# Side-chain substitutions in a minibinder against a PadR family regulator

The target was a PadR family transcriptional regulator from the Terrabacteria group.

Target sequence: MSVEDWKSQIKRGTLDFCILLLIKQRSYYGYEIISKLEQYPIVAAKENTIYPLLRRLLKEEYISSSWQESTEGLPPRKYYTLTEKGNEYLNAMSLEWDNLLTAISEIKGELNNGYKYE

Starting binder sequence: SIAREMIEILEPLLERPLKEYRRALSKIRRGESTEEVEREAFLAITEWNRIYDPEKKYEAIEANQ

The predicted pose of the binder on its target:
Amino acid sequence: MSVEDWKSQIKRGTLDFCILLLIKQRSYYGYEIISKLEQYPIVAAKENTIYPLLRRLLKEEYISSSWQESTEGLPPRKYYTLTEKGNEYLNAMSLEWDNLLTAISEIKGELNNGYKYE
Amino acid sequence: SIAREMIEILEPLLERPLKEYRRALSKIRRGESTEEVEREAFLAITEWNRIYDPEKKYEAIEANQ
């Protein structure tokens, strides 16, 4: 397994977390999500990757969607909004993410402590 | 005008994805929504937005720095 393969595994395991973090702030339409994630290369993904994730989040009822008309002659867009169930799920994901980061930091610290004694 | 010239340049590129999007929306409004129709709508509007991105205004601000 290459480092690039490992990075892909990280992305696949975290994209839905990133999507939920974005829509917690406000509702988003699909292109906005894609465009925002492109600012962060490790989690950047194209529409063919993002659409199935949104569909899964809708099916699980973590998000909902609604159609909104643009007032500037733009085509109508489907917006995604975080549900109450989705917010509870996101809060649980955030706590476990913090637990993961703490565990990794402690394990890395043990490596450095080993070097200090040598 | 410069604005009219930009619209004329972009319109040929925007026409196909917008037509595809409107076709998918028409099916959805008639109750003919399927997973494939919804996917077609998502991909079409995304292609449209890649050509005409109303959120590019902060890229212009950064370019002026």

All structures and binding effects described here, however plausible, were computed rather than measured.

Step 1. Variant L43F was predicted to lower affinity sharply relative to the starting design. Leu43, in the binder's second helix, had rested against the target's Glu47, and with phenylalanine there the complex could not be placed reliably. That single contact did not explain so large an effect. The starting design remained the current lead.

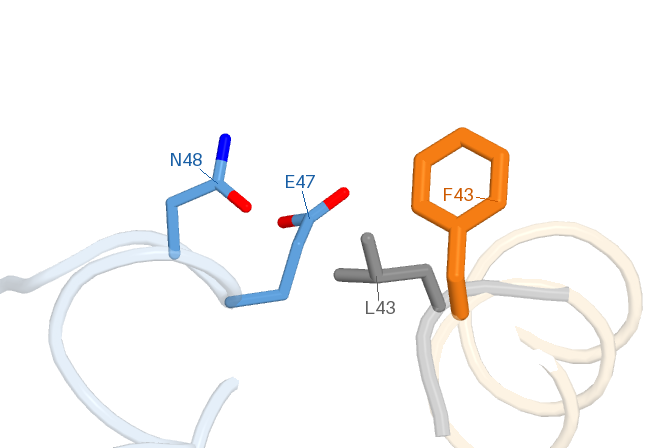
L43F overlaid on the earlier pose near target Glu47 and Asn48, with the old side chain gray, the new one orange and target residues blue. Dashes in these pictures mark polar contacts in a single prediction; the description keeps to bonds found in a majority of the models.

Step 2. When introduced into the starting design, N49D greatly impaired predicted binding. Asn49, also in helix 2, had lain against target Tyr31 and hydrogen-bonded to target Arg77. Aspartate might have been expected to pair with that arginine, yet no dependable binding arrangement emerged, for reasons the contacts left open. The lead was unchanged.

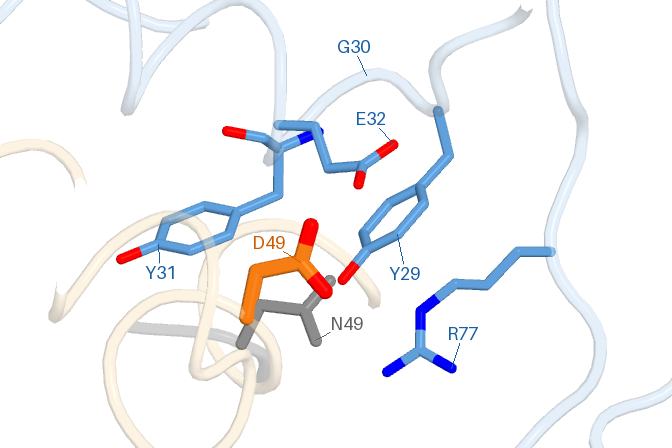
N49D overlaid on the earlier pose, with target Tyr31, Glu32 and Arg77.

Step 3. The computed verdict on L18E/E35L was strongly detrimental. Leu18 in helix 1 had touched target Pro75, while Glu35 in helix 2 had formed a salt bridge with target Arg55. The pair put a charge at a nonpolar contact and removed one from an ionic contact. Either could have accounted for the lack of a well-defined complex, and neither was kept.

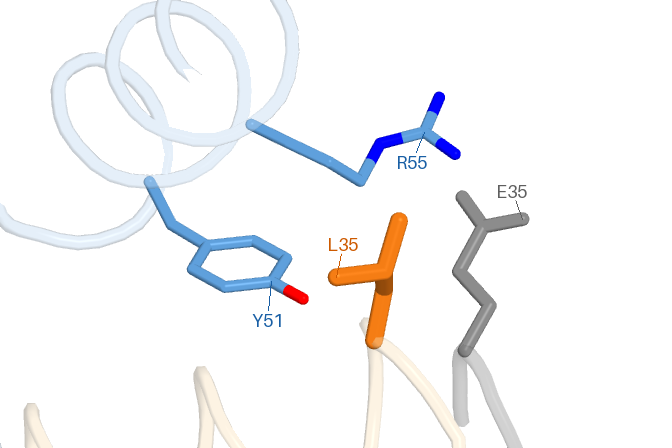
E35L overlaid on the earlier pose, with target Tyr51 and Arg55.

Step 4. Following Y21A/F42N, the modelled complex showed severely impaired binding and no settled orientation. The binder's Tyr21 had covered target Pro75 and Pro76 and hydrogen-bonded to the backbone of the latter. Its Phe42 had nestled among target Gly30, Ile34, Glu47, Tyr51 and Leu54. Losing two aromatic rings probably removed much buried surface, although their separate shares were unknown. The pair was discarded.

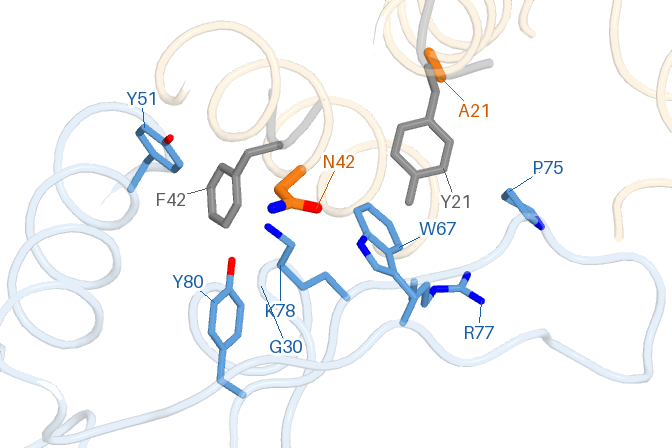
F42N and Y21A overlaid on the earlier pose, with target Gly30, Tyr51, Trp67, Pro75 and Tyr80.

Step 5. In predicted binding, the T46I/N49D variant was improved, and it became the current lead. The binder's Thr46 had touched only target Glu47, whereas isoleucine also reached Gly30, Tyr31 and Ile34. Asp49 stayed against target Tyr31 and formed a salt bridge with Arg77. Binder Ile45 also gained contact with Arg77, while binder Phe42 lost contact with Ile34. Since N49D alone had fared badly, Ile46 made the difference in this background, perhaps by seating the helix firmly enough for the charges to pair. T46I was not tested alone.

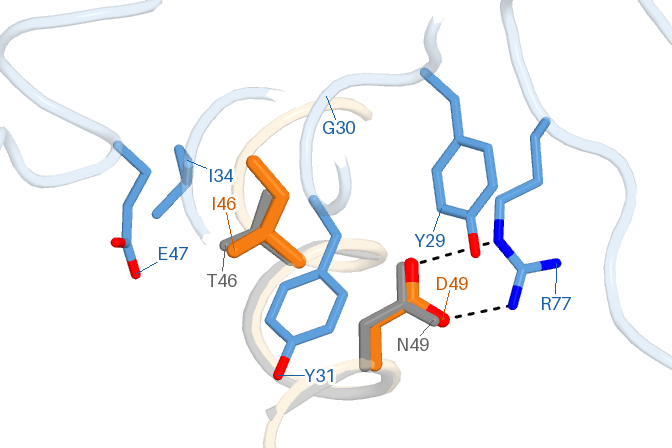
T46I and N49D, with target Gly30, Tyr31, Ile34, Glu47 and Arg77.

Step 6. Introduced into this lead, P54V gave a higher predicted affinity and was carried forward. Neither residue at this helix 2 position made lasting contact with the target, and binder Ile45 lost its contact with target Arg77, so the interface did not explain the gain. Proline lacks the amide hydrogen used in helical hydrogen bonding, and valine may have steadied the local backbone.

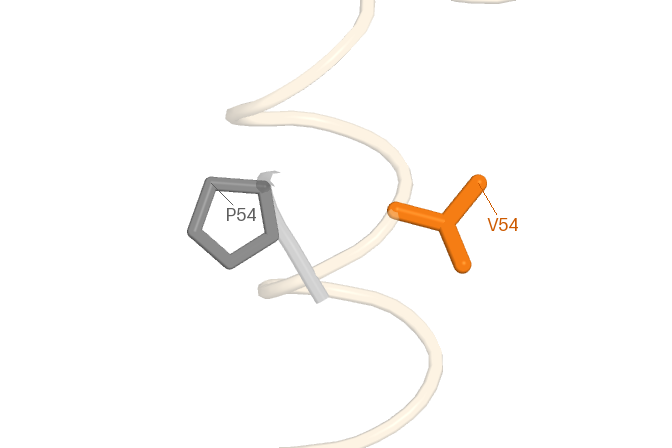
P54V with the old binder overlaid on the new pose and no target residue near enough to be drawn.

Step 7. Variant E35Q/F42M was classed as affinity-lowering in the predictions and was set aside. Gln35 still met target Arg55, but through a hydrogen bond in place of a salt bridge. Met42 kept target Tyr51 and reached Tyr80, giving up Gly30, Glu47 and Leu54. Binder Ile46 also lost Gly30, while binder Tyr21 gained target Trp67. Weaker charge pairing, poorer filling by a flexible chain, or both may have been responsible.

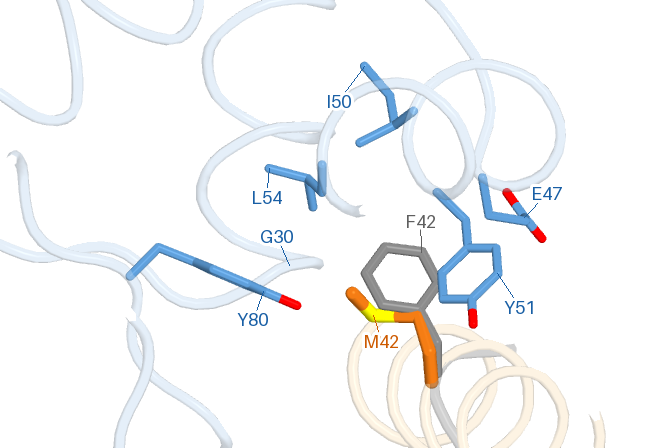
F42M, with target Gly30, Glu47, Tyr51, Leu54 and Tyr80.

Step 8. When placed in the current lead, R50K had little effect on computed binding. Arg50 in helix 2 had touched target Tyr31 and bridged to both Glu38 and Glu47, while lying near the like-charged Lys46 of the target. Lysine kept Tyr31 and the Glu47 bridge but lost the other two interactions. One salt bridge appeared sufficient, perhaps helped by reduced repulsion. The lead retained arginine.

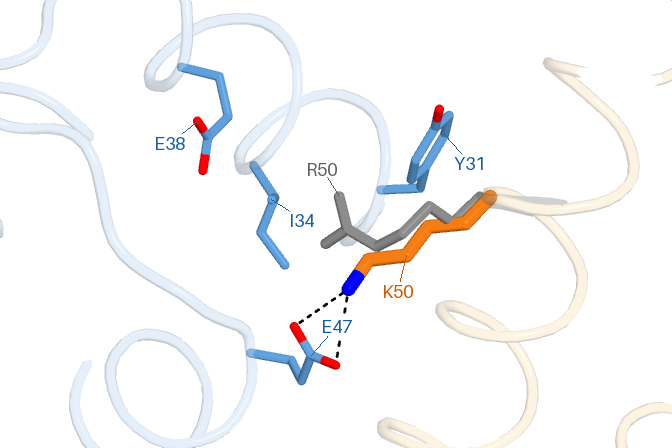
R50K, with target Tyr31, Ile34, Glu38 and Glu47.

Step 9. For F42S/I46T, the predicted verdict was detrimental. Ser42 touched only target Tyr51. Thr46 kept target Glu47 and hydrogen-bonded to Tyr51, but no longer reached Gly30, Tyr31 or Ile34. Binder Arg39 also lost its hold on Tyr51. The new hydrogen bond apparently could not compensate for shrinking two neighboring hydrophobic side chains, and the pair was dropped.

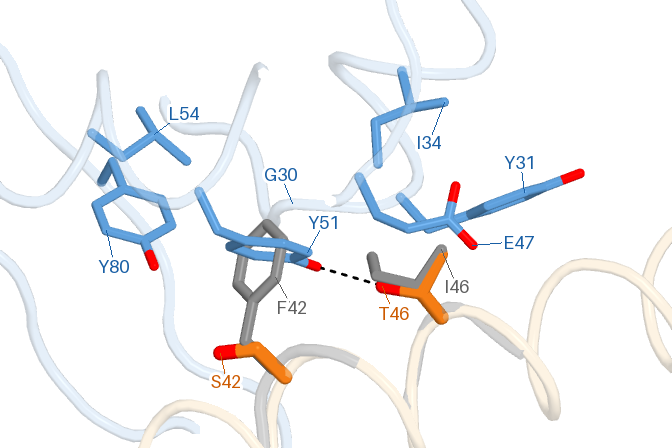
I46T and F42S, with target Gly30, Tyr31, Ile34, Glu47, Tyr51 and Leu54.

Step 10. After E38M/Y52N, the complex showed much poorer predicted binding and could not be modelled with confidence. In helix 2 of the binder, Glu38 had paired with target Lys78 and Tyr52 had leaned on target Leu74. Methionine cannot form that salt bridge, and asparagine offers a leucine little nonpolar surface. The two effects were not separable, and the lead stood.

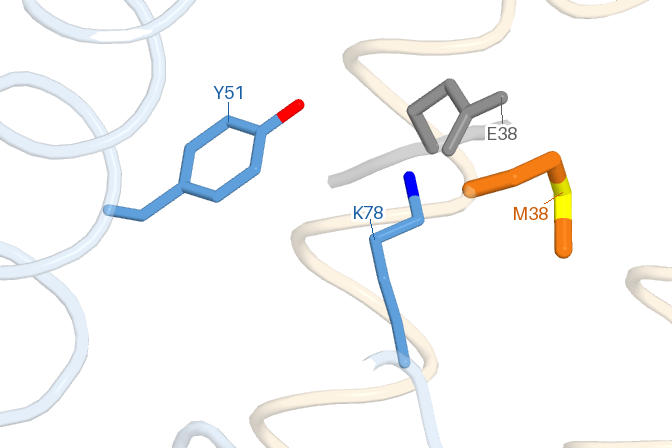
E38M overlaid on the earlier pose, with target Tyr51 and Lys78.

Step 11. As for binding, the R39K variant was predicted to be essentially unchanged. Like arginine, lysine at this helix 2 position rested on target Tyr51 and hydrogen-bonded to it through the binder's backbone. The guanidinium group thus seemed unnecessary, but the substitution offered no advantage and was not adopted.

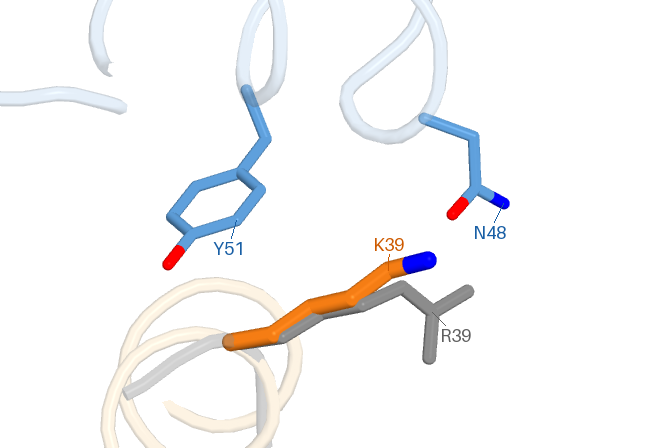
R39K, with target Asn48 and Tyr51.

Step 12. Introduced together, E38Q/D49Y gave a badly compromised predicted affinity, with no trustworthy placement of the binder. The pair removed the carboxylates that had engaged target Lys78 and Arg77, respectively, and put a bulky ring where aspartate had met target Tyr31. Lost charge pairing or crowding could have been the cause. Neither substitution was retained.

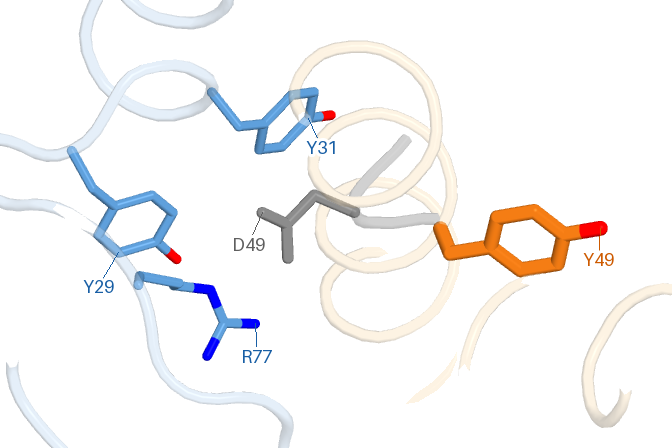
D49Y overlaid on the earlier pose, with target Tyr29, Tyr31 and Arg77.

Step 13. Variant R39A was predicted to be roughly affinity-preserving. Even alanine maintained the contact and backbone hydrogen bond with target Tyr51, suggesting that a long side chain added little here. The salt bridge from Arg29 in the binder's first helix to target Glu69 disappeared without evident cost. The lead stayed as it was.

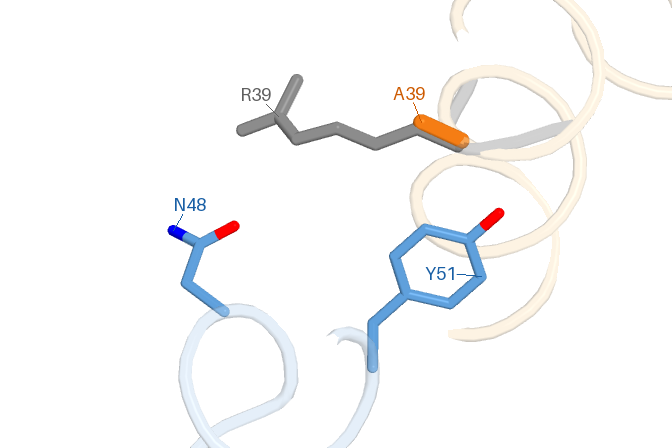
R39A, with target Asn48 and Tyr51.

Step 14. In the current lead, L43Y had no appreciable effect on modelled binding and was not taken up. Tyrosine kept leucine's contact with target Glu47 and added Asn48. An aromatic ring could therefore be accommodated here. The contrast with step 1 might have reflected the hydroxyl group or the intervening changes to the binder.

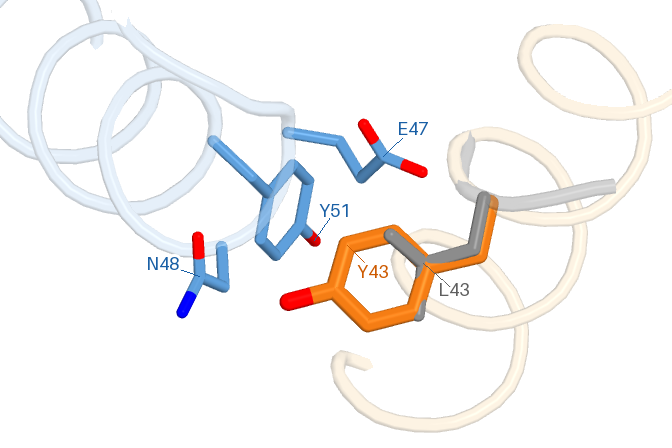
L43Y, with target Glu47, Asn48 and Tyr51.

Step 15. The F42L/D53L variant was computed to be highly detrimental and was rejected. Leu42 held only target Tyr51, losing Gly30, Glu47 and Leu54. Leu53 still touched target Tyr31 but could not make aspartate's hydrogen bond to it. The backbone hydrogen bond to Tyr51 also moved from binder Arg39 to Glu35. As in steps 7 and 9, replacing Phe42 narrowed its contacts, but a second substitution again prevented assigning the loss.

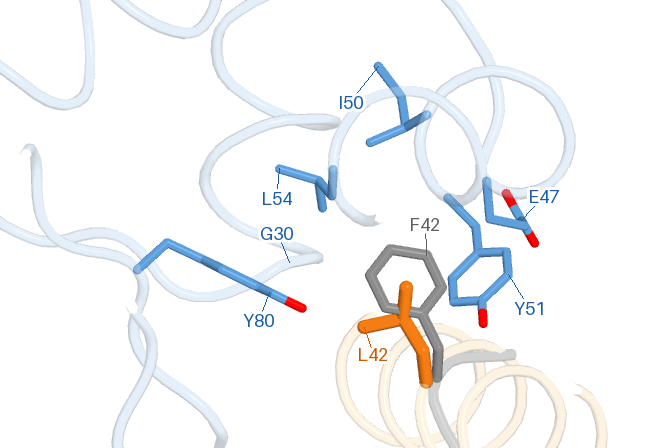
F42L, with target Gly30, Glu47, Tyr51, Leu54 and Tyr80.

Step 16. Following D49S, predicted binding fell steeply. Serine lost both the contact with target Tyr31 and the salt bridge to Arg77, and merely grazed Pro75. The binder shifted on the target, and its Arg29 parted from target Glu69. This single substitution suggested that, with Ile46 present, aspartate's reach and charge helped fix the binder's position. Asp49 was kept.

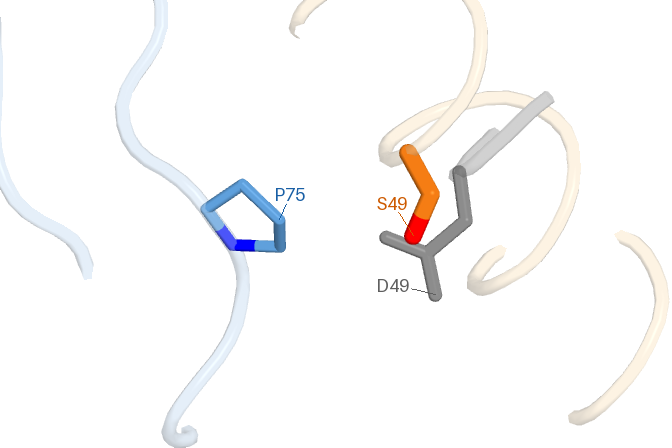
D49S with the old binder overlaid on the new pose, near target Pro75.

Step 17. In computed binding, R39K/Y52F was about level with the current lead and did not replace it. Lys39 behaved as in step 11, and Phe52 lay against target Leu74 just as tyrosine had. The hydroxyl at binder position 52 therefore appeared dispensable.

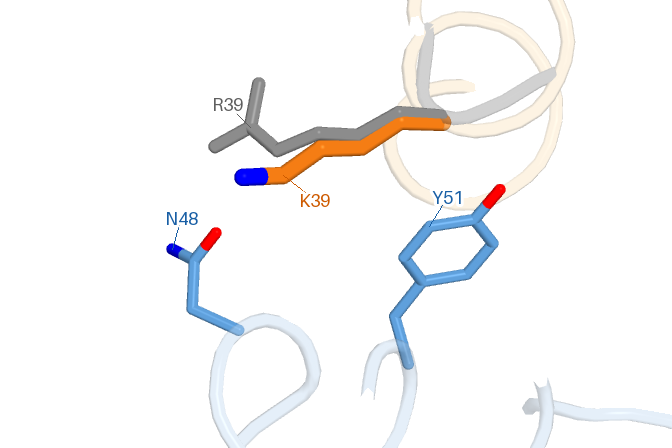
R39K, with target Asn48 and Tyr51.

The best design overall was the lead from step 6, carrying T46I/N49D/P54V. It had a confidently modelled interface and was predicted to bind far better than the starting design.

Final binder sequence: SIAREMIEILEPLLERPLKEYRRALSKIRRGESTEEVEREAFLAIIEWDRIYDVEKKYEAIEANQ

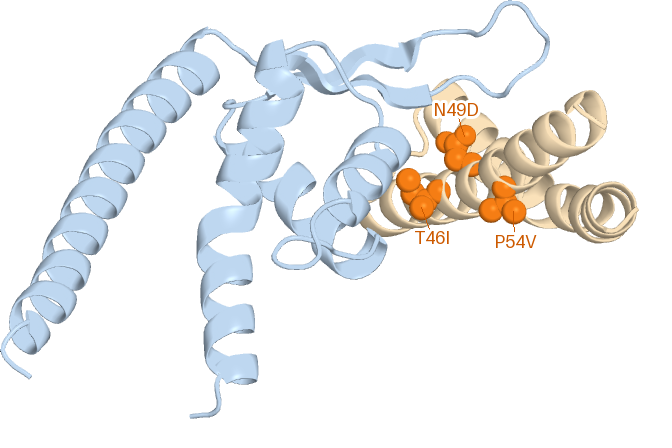
The final complex, with the target pale blue, the binder pale orange and side chains that differ from the start as orange spheres.

The predictions favored a hydrophobic center on the binder's second helix, with Phe42 against target Gly30, Glu47, Tyr51 and Leu54, and Ile46 against Gly30, Tyr31, Ile34 and Glu47. Beside it they favored Asp49 paired with target Arg77, though only in designs containing Ile46. Away from the interface, valine was preferred to proline at binder position 54.

The leading design also set Glu35 and Glu38 against target Arg55 and Lys78, and hydrogen-bonded Asp53 to target Tyr31. Its Leu18 and Tyr21 covered the target's Pro75–Pro76 loop. These residues seemed worth preserving, although they were altered only in double substitutions. There was more freedom at binder positions 39 (arginine, lysine or alanine), 43 (leucine or tyrosine), 50 (arginine or lysine) and 52 (tyrosine or phenylalanine). The predictions argued against serine at position 49 and, in the starting background, against L43F or N49D alone. They also disfavored combinations that replaced Phe42 or removed the acidic side chains facing the target's basic residues.